# Variants of a minibinder against an NAD(P)H-dependent oxidoreductase

The target is an NAD(P)H-dependent oxidoreductase from Heyndrickxia.

Target sequence: MSKVLVVKAHPFSEEYSRTMKVTNVFLKSYREHHPDDEIEEINLYDITIPEIDRDLLEAWNKLKQKVPFYSLSIEQQHKVTLFDSFTASFLEKDKVVIANPLWNLSVPTRLKAWIDTITVAGKTFKYTDQGSVGLVEGKKSTAHSIKRKCLQRQ

Starting binder sequence: MKKKIQILRIQRDGEDKMFIILEYPAEMSAERLANIILRLLRLVIKSMGGKITVEEIFEIEVN

Co-folded model of the target and the binder:
Amino acid sequence: MSKVLVVKAHPFSEEYSRTMKVTNVFLKSYREHHPDDEIEEINLYDITIPEIDRDLLEAWNKLKQKVPFYSLSIEQQHKVTLFDSFTASFLEKDKVVIANPLWNLSVPTRLKAWIDTITVAGKTFKYTDQGSVGLVEGKKSTAHSIKRKCLQRQ
Amino acid sequence: MKKKIQILRIQRDGEDKMFIILEYPAEMSAERLANIILRLLRLVIKSMGGKITVEEIFEIEVN
């Protein structure tokens, strides 16, 4: 039994999005092959997703200085809580499915915002004198393998 | 304009950890596509170490 997070990043349903149609077919097959897995689906265009803004940056600076959380403004408390809830949701899952188009040759804006909530120093990665690592235990980075595969896809 | 939709299967030490369903222009450069995929995979790489493998398990071209 695995806990799976499905992150959809498209405002349209499968009736108007080929990506969402393929995604839903994939998920149907996944459920048939993993009937005991717990699947949570979110669509980033159906929910409120926080962006890193002035309120969050100020709140985080104050928290680093040991200012108590409940002395932050109500808006800052809500934004920090919401941001942390996305981080916590990701960390408790065993698998993630990401489904998105590319718009203007890049990921959708809300997907980038979601990526920010789960790219947290000290929780999901840390910096070393060898650069940013997910604590790769003596193995070469997957980045090199993927670049080779993508460059060879022609 | 032609587009492709692909599904990538990502495993860490032989266990499934991530699937990416991605739609992109068929003419997109391999370098740009690789960089976008790497950004998405940082979620797996940065969370834990281990041996990461990536497999394309599905691809179609659409209008």

Every structure here is predicted, and every effect comes from scoring a modelled interface rather than from measurement.

## Ile5Tyr, Phe19Leu and Lys46His

With Ile5Tyr, Phe19Leu and Lys46His, computed binding goes down, so the starting design is kept. On the binder's second strand, Leu19 still meets target Phe26 and Val97, though it may fill that space less well than an aromatic ring. Tyr5 adds a contact with target Thr19, while His46, in the helix, gives up the lysine's packing against target Phe125. The binder also shifts, and no single change can be blamed.

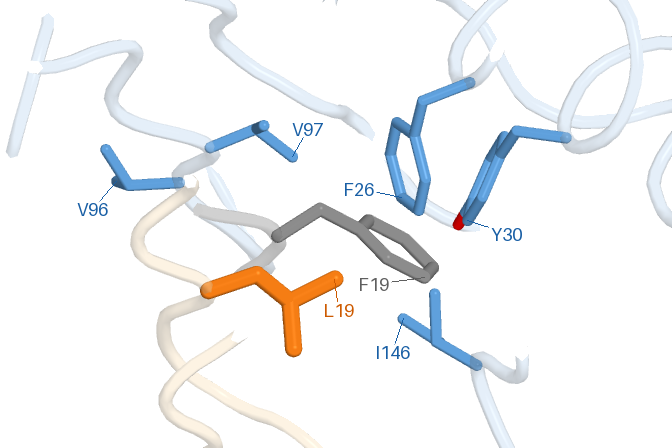
Phe19Leu, with the old side chain gray, the new one orange, and target Phe26, Tyr30, Val96, Val97 and Ile146 blue. The close-ups each come from a single predicted structure, whose polar contacts are dashed; a bond that most other predictions lack is treated as absent in the text.

## Phe19Tyr, Leu22Met and Gly49Pro

The mutant carrying Phe19Tyr, Leu22Met and Gly49Pro is superior by the score and becomes the best design so far. Binder Tyr19 keeps a ring against target Phe26 and Val97 and also reaches Tyr30. Met22 lies against target Leu102, as leucine did, and loop position 49 has no lasting target contact before or after. In the shifted pose, binder Ile21 trades target Val22 for Thr23 and Phe26. A better fit along that target helix may explain the gain.

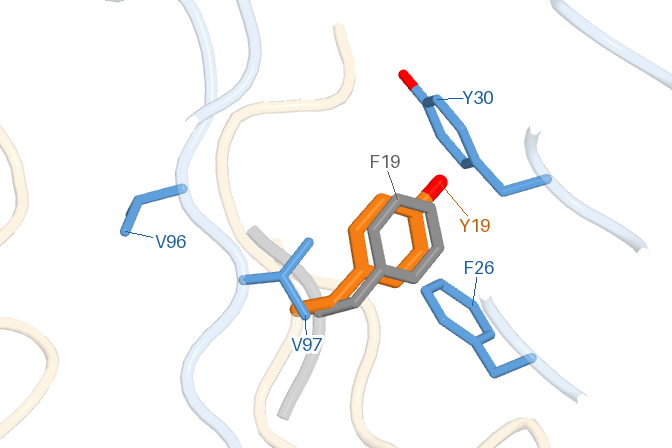
Phe19Tyr beside target Phe26, Tyr30, Val96 and Val97.

## Tyr19Phe, Leu33Ala and Glu56Ile

Together, Tyr19Phe, Leu33Ala and Glu56Ile are expected to enhance affinity, and all are carried forward with Met22 and Pro49. On the binder's third strand, position 56 exchanges a salt bridge to target Arg153 for packing against Ile146 and backbone hydrogen bonds with Lys147 and Lys149. Isoleucine is hydrophobic and favors strands, which plausibly suits this pairing. Its share is uncertain, since the pose also shifts, Phe19 lets go of target Tyr30, and Ala33 now grazes target Leu102.

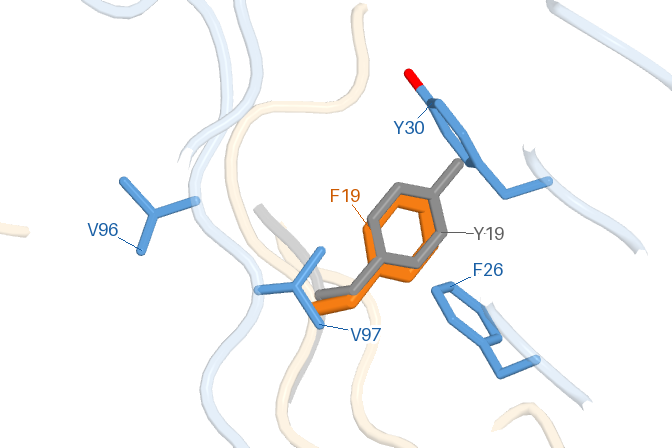
Tyr19Phe with target Phe26, Tyr30, Val96 and Val97.

## Pro49Phe, Ile56Asp and Val62Glu

The predicted effect of Pro49Phe, Ile56Asp and Val62Glu is negative, and they are dropped. Binder Asp56 loses both the packing against target Ile146 and the backbone bonds beside it, consistent with a short, charged side chain being poorly suited to this strand. As the binder shifts, Glu62 only brushes target Arg18 despite their opposite charges, and Phe49 finds no stable partner.

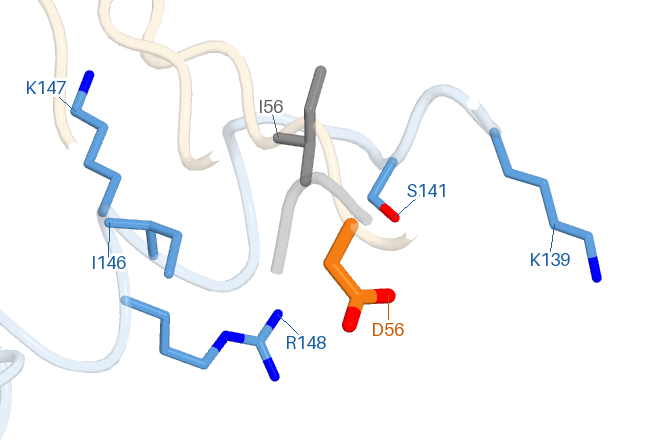
Ile56Asp near target Ile146, Lys147 and Arg148.

## Phe19Tyr, Leu43Lys and Ser47Gly

Phe19Tyr, Leu43Lys and Ser47Gly leave computed binding about the same, so the best design so far stands. This time binder Tyr19 simply repeats the contacts of phenylalanine. Lys43 rests against target Thr119 and Phe125 as leucine did, probably through the hydrocarbon part of its side chain. Gly47 loses a hydrogen bond to the backbone of target Thr124, with no evident net cost.

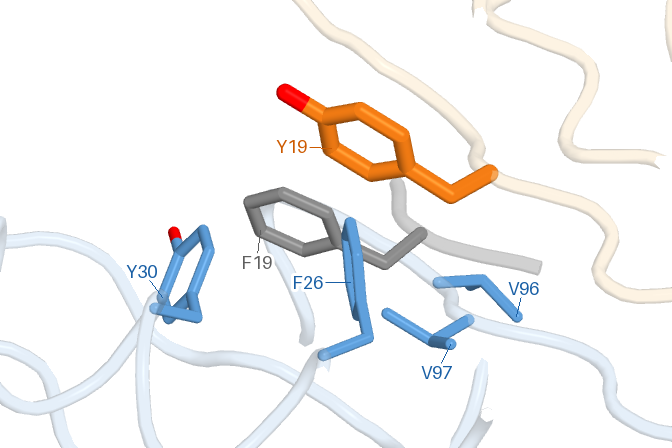
Phe19Tyr among target Phe26, Tyr30, Val96 and Val97.

## Ile5Glu, Glu23Leu and Glu59Asp

A mutant with Ile5Glu, Glu23Leu and Glu59Asp is less likely to bind, by the model, and is set aside. Binder Leu23 keeps its backbone pairing, but its side chain cannot hydrogen-bond to target Thr19. The shorter Asp59 loses the salt bridge to target Arg148 and the contact with Leu151. Glu5 gains a salt bridge to target Arg18, which apparently does not make up for these losses.

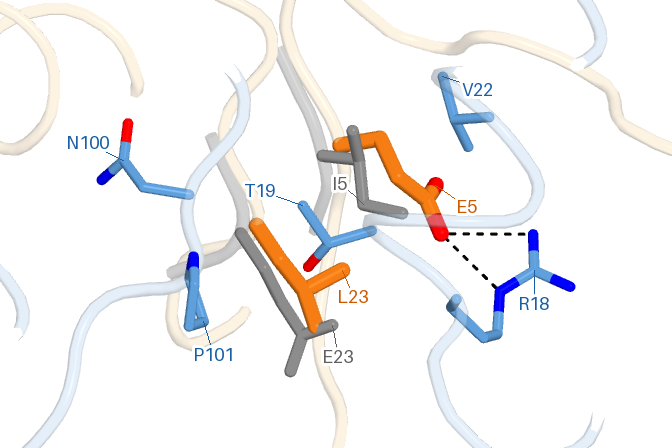
Glu23Leu and Ile5Glu with target Arg18, Thr19, Val22, Asn100 and Pro101.

## Lys17Arg, Asn35Leu and Ser47Gly

The predicted effect is neutral for Lys17Arg, Asn35Leu and Ser47Gly, and none is kept. Binder Arg17 adds a hydrogen bond to the backbone of target Asp94, and Leu35 settles against target Ala143. Gly47 again gives up the bond to target Thr124. These gains and losses may cancel, or each may matter little.

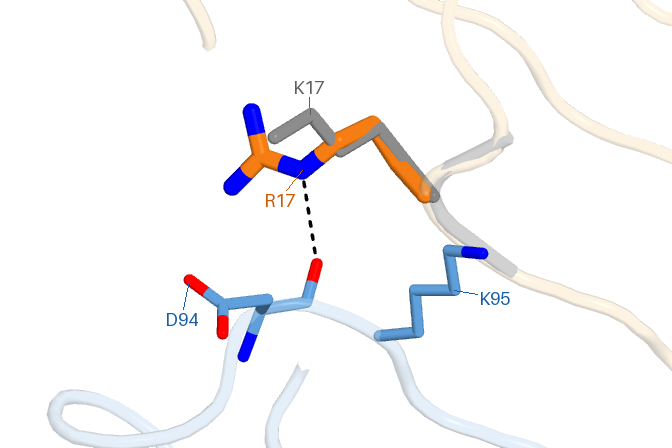
Lys17Arg beside target Asp94 and Lys95.

## Phe19Val, Ser47Tyr and Glu55Trp

Computed binding goes down sharply with Phe19Val, Ser47Tyr and Glu55Trp, which are discarded. The binder adopts a different pose, in which Val19 and Tyr47 have no consistent target contact. Trp55 leaves target Lys147 and Lys149 for Ile98, Ile115, Phe125 and Tyr127. Removing the ring at binder position 19 while adding large rings elsewhere may favor this rearrangement.

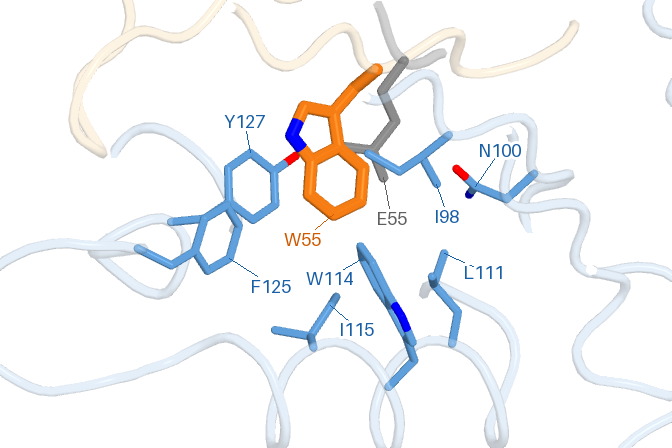
Glu55Trp near target Ile98, Ile115, Phe125 and Tyr127, with the old binder laid onto the new pose.

## Phe19His, Ser47Asp and Ile60Arg

Phe19His, Ser47Asp and Ile60Arg give a mutant that is far inferior by the score and is not kept. The model cannot place it reliably, so only the old contacts offer clues. Histidine would bring polarity to target Phe26 and Val97, and aspartate would put a charge beside target Phe125. Binder Ile60 had no regular target contact to lose.

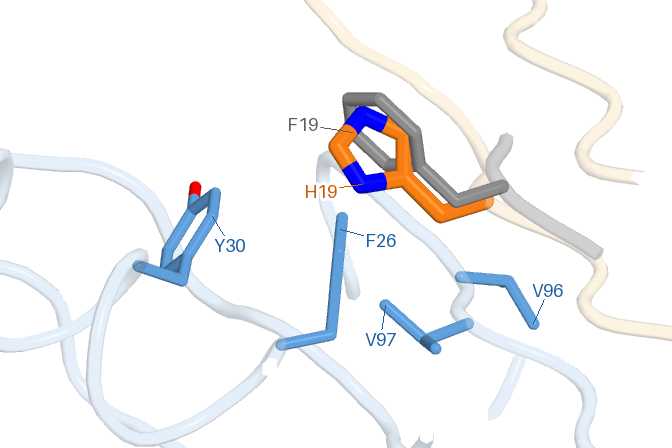
Phe19His laid onto the earlier design's pose, with target Phe26, Tyr30, Val96 and Val97.

## Glu23Tyr, Glu31Tyr and Glu55Tyr

The changes Glu23Tyr, Glu31Tyr and Glu55Tyr are expected to reduce affinity and go no further. Binder Tyr23 lies against target Arg18, Thr19 and Pro101 but, like Leu23 earlier, lacks the hydrogen bond to Thr19. Tyr31 gains packing with target Ile146, while Tyr55 loses target Lys149. The shifted pose also costs binder Ile56 its backbone bond to target Lys147. Aromatic bulk seems a poor substitute for these interactions.

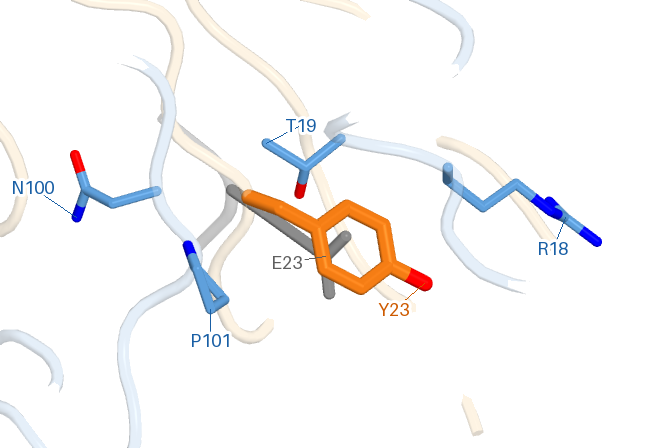
Glu23Tyr beside target Arg18, Thr19, Asn100 and Pro101.

## Met18Val, Leu41Met and Glu61Gly

With Met18Val, Leu41Met and Glu61Gly, the mutant is much less likely to bind, by the model, and is rejected. No dependable pose emerges. Beforehand, binder Leu41 sits against target Ile115, Met18 only skims target Val96 and Ile98, and Glu61 has no persistent contact. These modest contacts do not explain so large a drop.

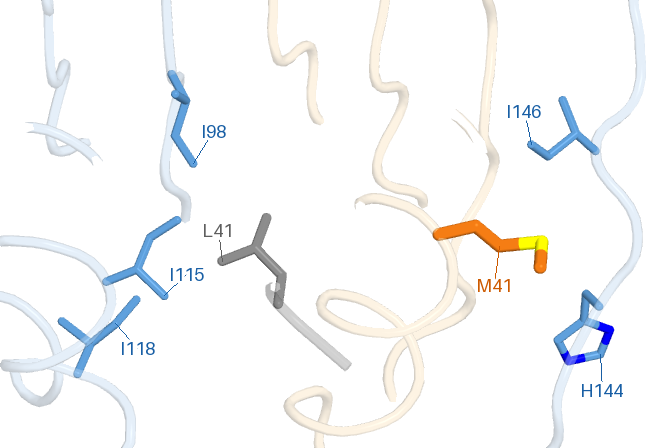
Leu41Met laid onto the earlier design's pose, near target Ile98, Ile115, Ile118, His144 and Ile146.

## Lys3Asp, Val54Ile and Glu55Gln

Lys3Asp, Val54Ile and Glu55Gln have a strongly negative predicted effect and are left behind. The binder docks differently: Ile54 makes backbone bonds with target Val96 and Ile98, formerly the partners of the binder's second strand. Gln55 moves to target Ile98 and Asn100, and Asp3 loses a faint contact with target Arg18. Why such modest changes alter the strand pairing is unclear.

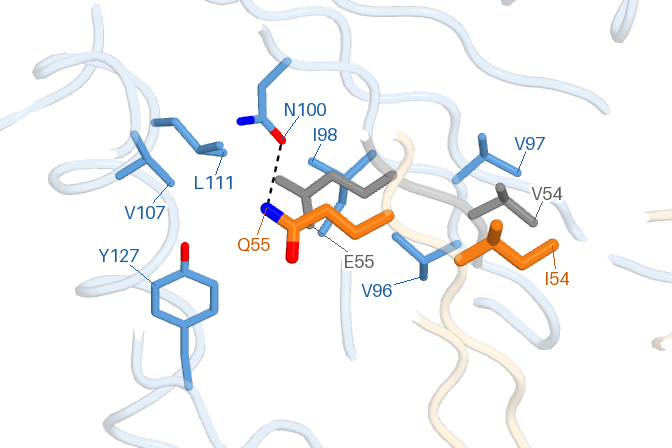
Glu55Gln and Val54Ile near target Val96, Ile98 and Asn100, with the old binder laid onto the new pose.

## Ile7Trp, Val44Leu and Phe58His

By the score, the mutant with Ile7Trp, Val44Leu and Phe58His is level with the best design so far, which is retained. Binder Trp7 keeps target Phe26 and adds Val22. Leu44 holds target Phe90 but swaps Ile118 and Thr119 for Thr124, and His58 stays peripheral. Binder positions 7 and 44 appear to have room for larger hydrophobic side chains.

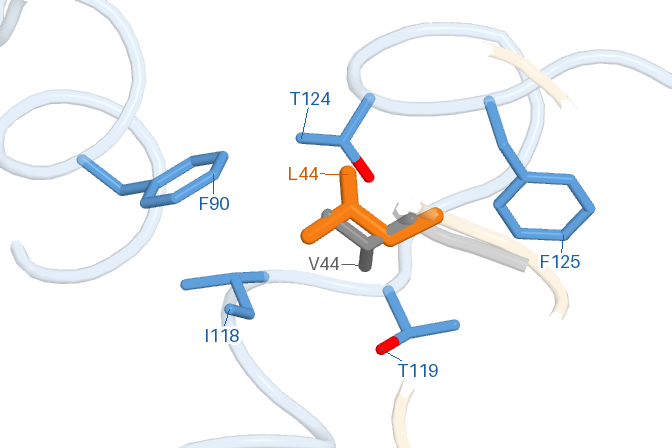
Val44Leu among target Phe90, Ile118, Thr119, Thr124 and Phe125.

## Met48Gly, Pro49Gly and Val62Ile

Met48Gly, Pro49Gly and Val62Ile are expected to leave affinity much as it is, and are not adopted. The two binder loop positions have little or no target contact to lose, which may explain their tolerance of glycine. Ile62 meets target Arg18 just as valine did.

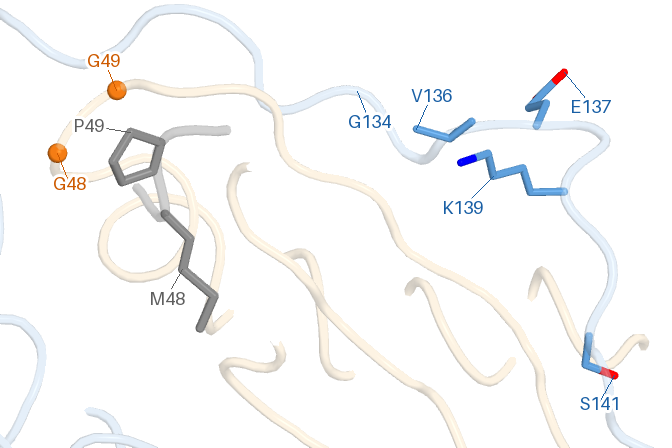
Pro49Gly and Met48Gly near target Gly134, Val136, Glu137, Lys139 and Ser141.

## Ile21Tyr, Ile36Gln and Val54Trp

After Ile21Tyr, Ile36Gln and Val54Trp, computed binding falls steeply, and the mutant is dropped. Binder Tyr21 keeps its contacts and adds target Val97, but in the shifted pose binder Ile7 and Phe19 both lose target Phe26, suggesting crowding. Trp54 abandons target Ile146 and the backbone bond to Lys147, while Gln36 stays on target Leu102. Either bulky replacement could be responsible.

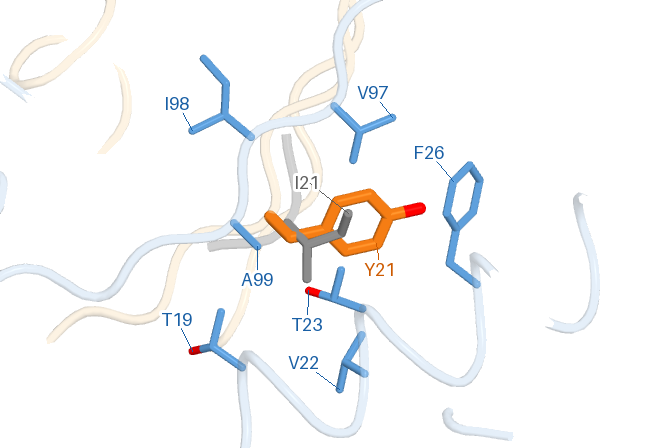
Ile21Tyr with target Val22, Phe26, Val97 and Ala99.

## Lys46Phe, Ile56Leu and Phe58Tyr

Lys46Phe, Ile56Leu and Phe58Tyr make little difference to computed binding and are not carried forward. Binder Leu56 loses its backbone bonds and only grazes target Ile146, Tyr58 gains packing against target Leu151, and Phe46 makes no sustained contact. Either the new packing compensates, or the contacts of Ile56 matter less than they first appeared to.

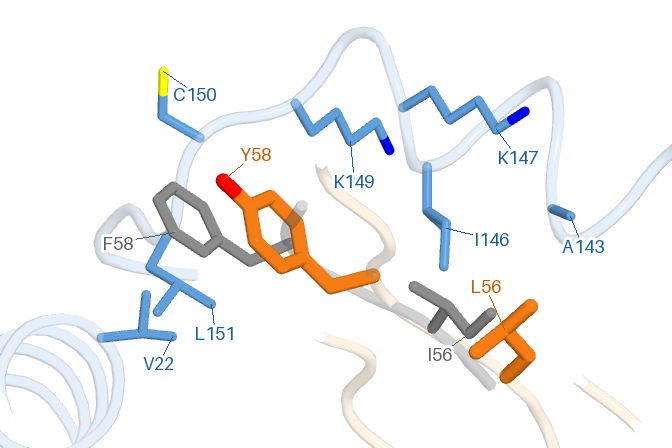
Ile56Leu and Phe58Tyr near target Ile146, Lys147, Lys149 and Leu151.

## Phe19Tyr, Lys46Tyr and Lys51Glu

The mutant combining Phe19Tyr, Lys46Tyr and Lys51Glu is about as likely to bind, by the model, so the best design so far is unchanged. Binder Tyr19 again matches phenylalanine's contacts, suggesting that either ring serves. Tyr46 picks up target His144, and Glu51 loses a marginal contact with target Thr142.

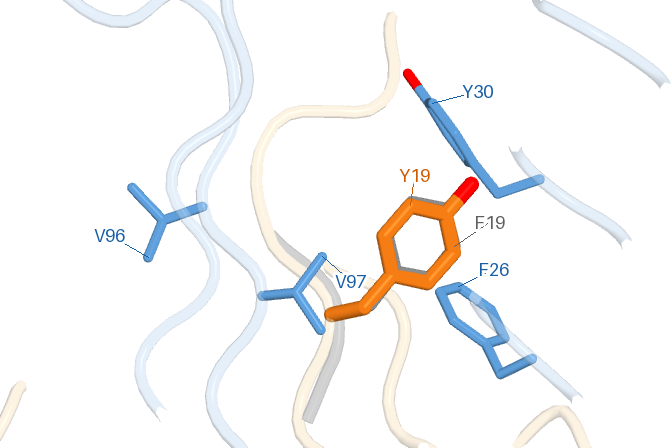
Phe19Tyr alongside target Phe26, Tyr30, Val96 and Val97.

## Lys3Tyr, Val54Thr and Glu55Asp

For Lys3Tyr, Val54Thr and Glu55Asp, the predicted effect is roughly neutral, and the changes are not kept. Binder Tyr3 remains at the fringe of target Arg18. Thr54 and Asp55 disengage from the target, and Ile56 loses its hold on target Ile146 and Lys147. The contacts do not explain why this costs so little.

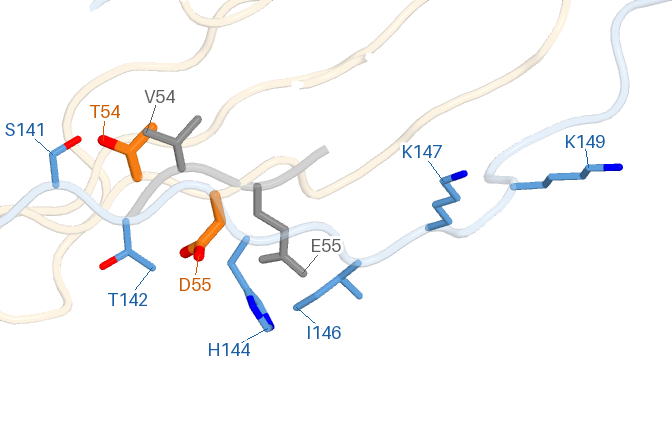
Val54Thr and Glu55Asp near target His144, Ile146, Lys147 and Lys149.

## Leu22Met, Leu33Ala, Gly49Pro and Glu56Ile together

The best design overall is the third mutant, which is far superior to the start by the score and has a confidently predicted interface. It carries Leu22Met, Leu33Ala, Gly49Pro and Glu56Ile, none of them tested alone.

Final binder sequence: MKKKIQILRIQRDGEDKMFIIMEYPAEMSAERAANIILRLLRLVIKSMPGKITVEIIFEIEVN

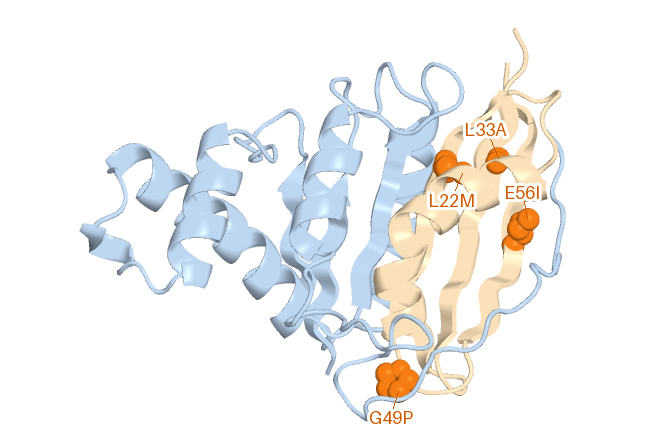
The whole final complex, with the target pale blue, the binder pale orange, and side chains that differ from the start as orange spheres.

## What this target wants from a binder

The predictions favor a binder whose second strand pairs, through positions 17, 19, 21 and 23, with the target backbone from Val96 to Leu102. They favor phenylalanine or tyrosine at 19 against target Phe26 and Val97, isoleucine at 21 against target Val22, Phe26 and Ala99, and glutamate at 23 to hydrogen-bond with target Thr19.

In the favored design, the binder's helix lays hydrophobic Leu40, Leu41 and Val44 over the surface around target Ile115 and Ile118. Its third strand sets Val54 and Ile56 against target Ile146, although that pairing can loosen at little predicted cost, and Glu59 forms a salt bridge with target Arg148. Binder positions 43 and 46 to 49 accept some substitutions.

The predictions disfavor combinations that put leucine, valine or histidine at binder position 19, replace Glu23, place aspartate at 56, or add large rings at 21, 54 or 55. Because every mutant carries several changes, each of these preferences remains an inference.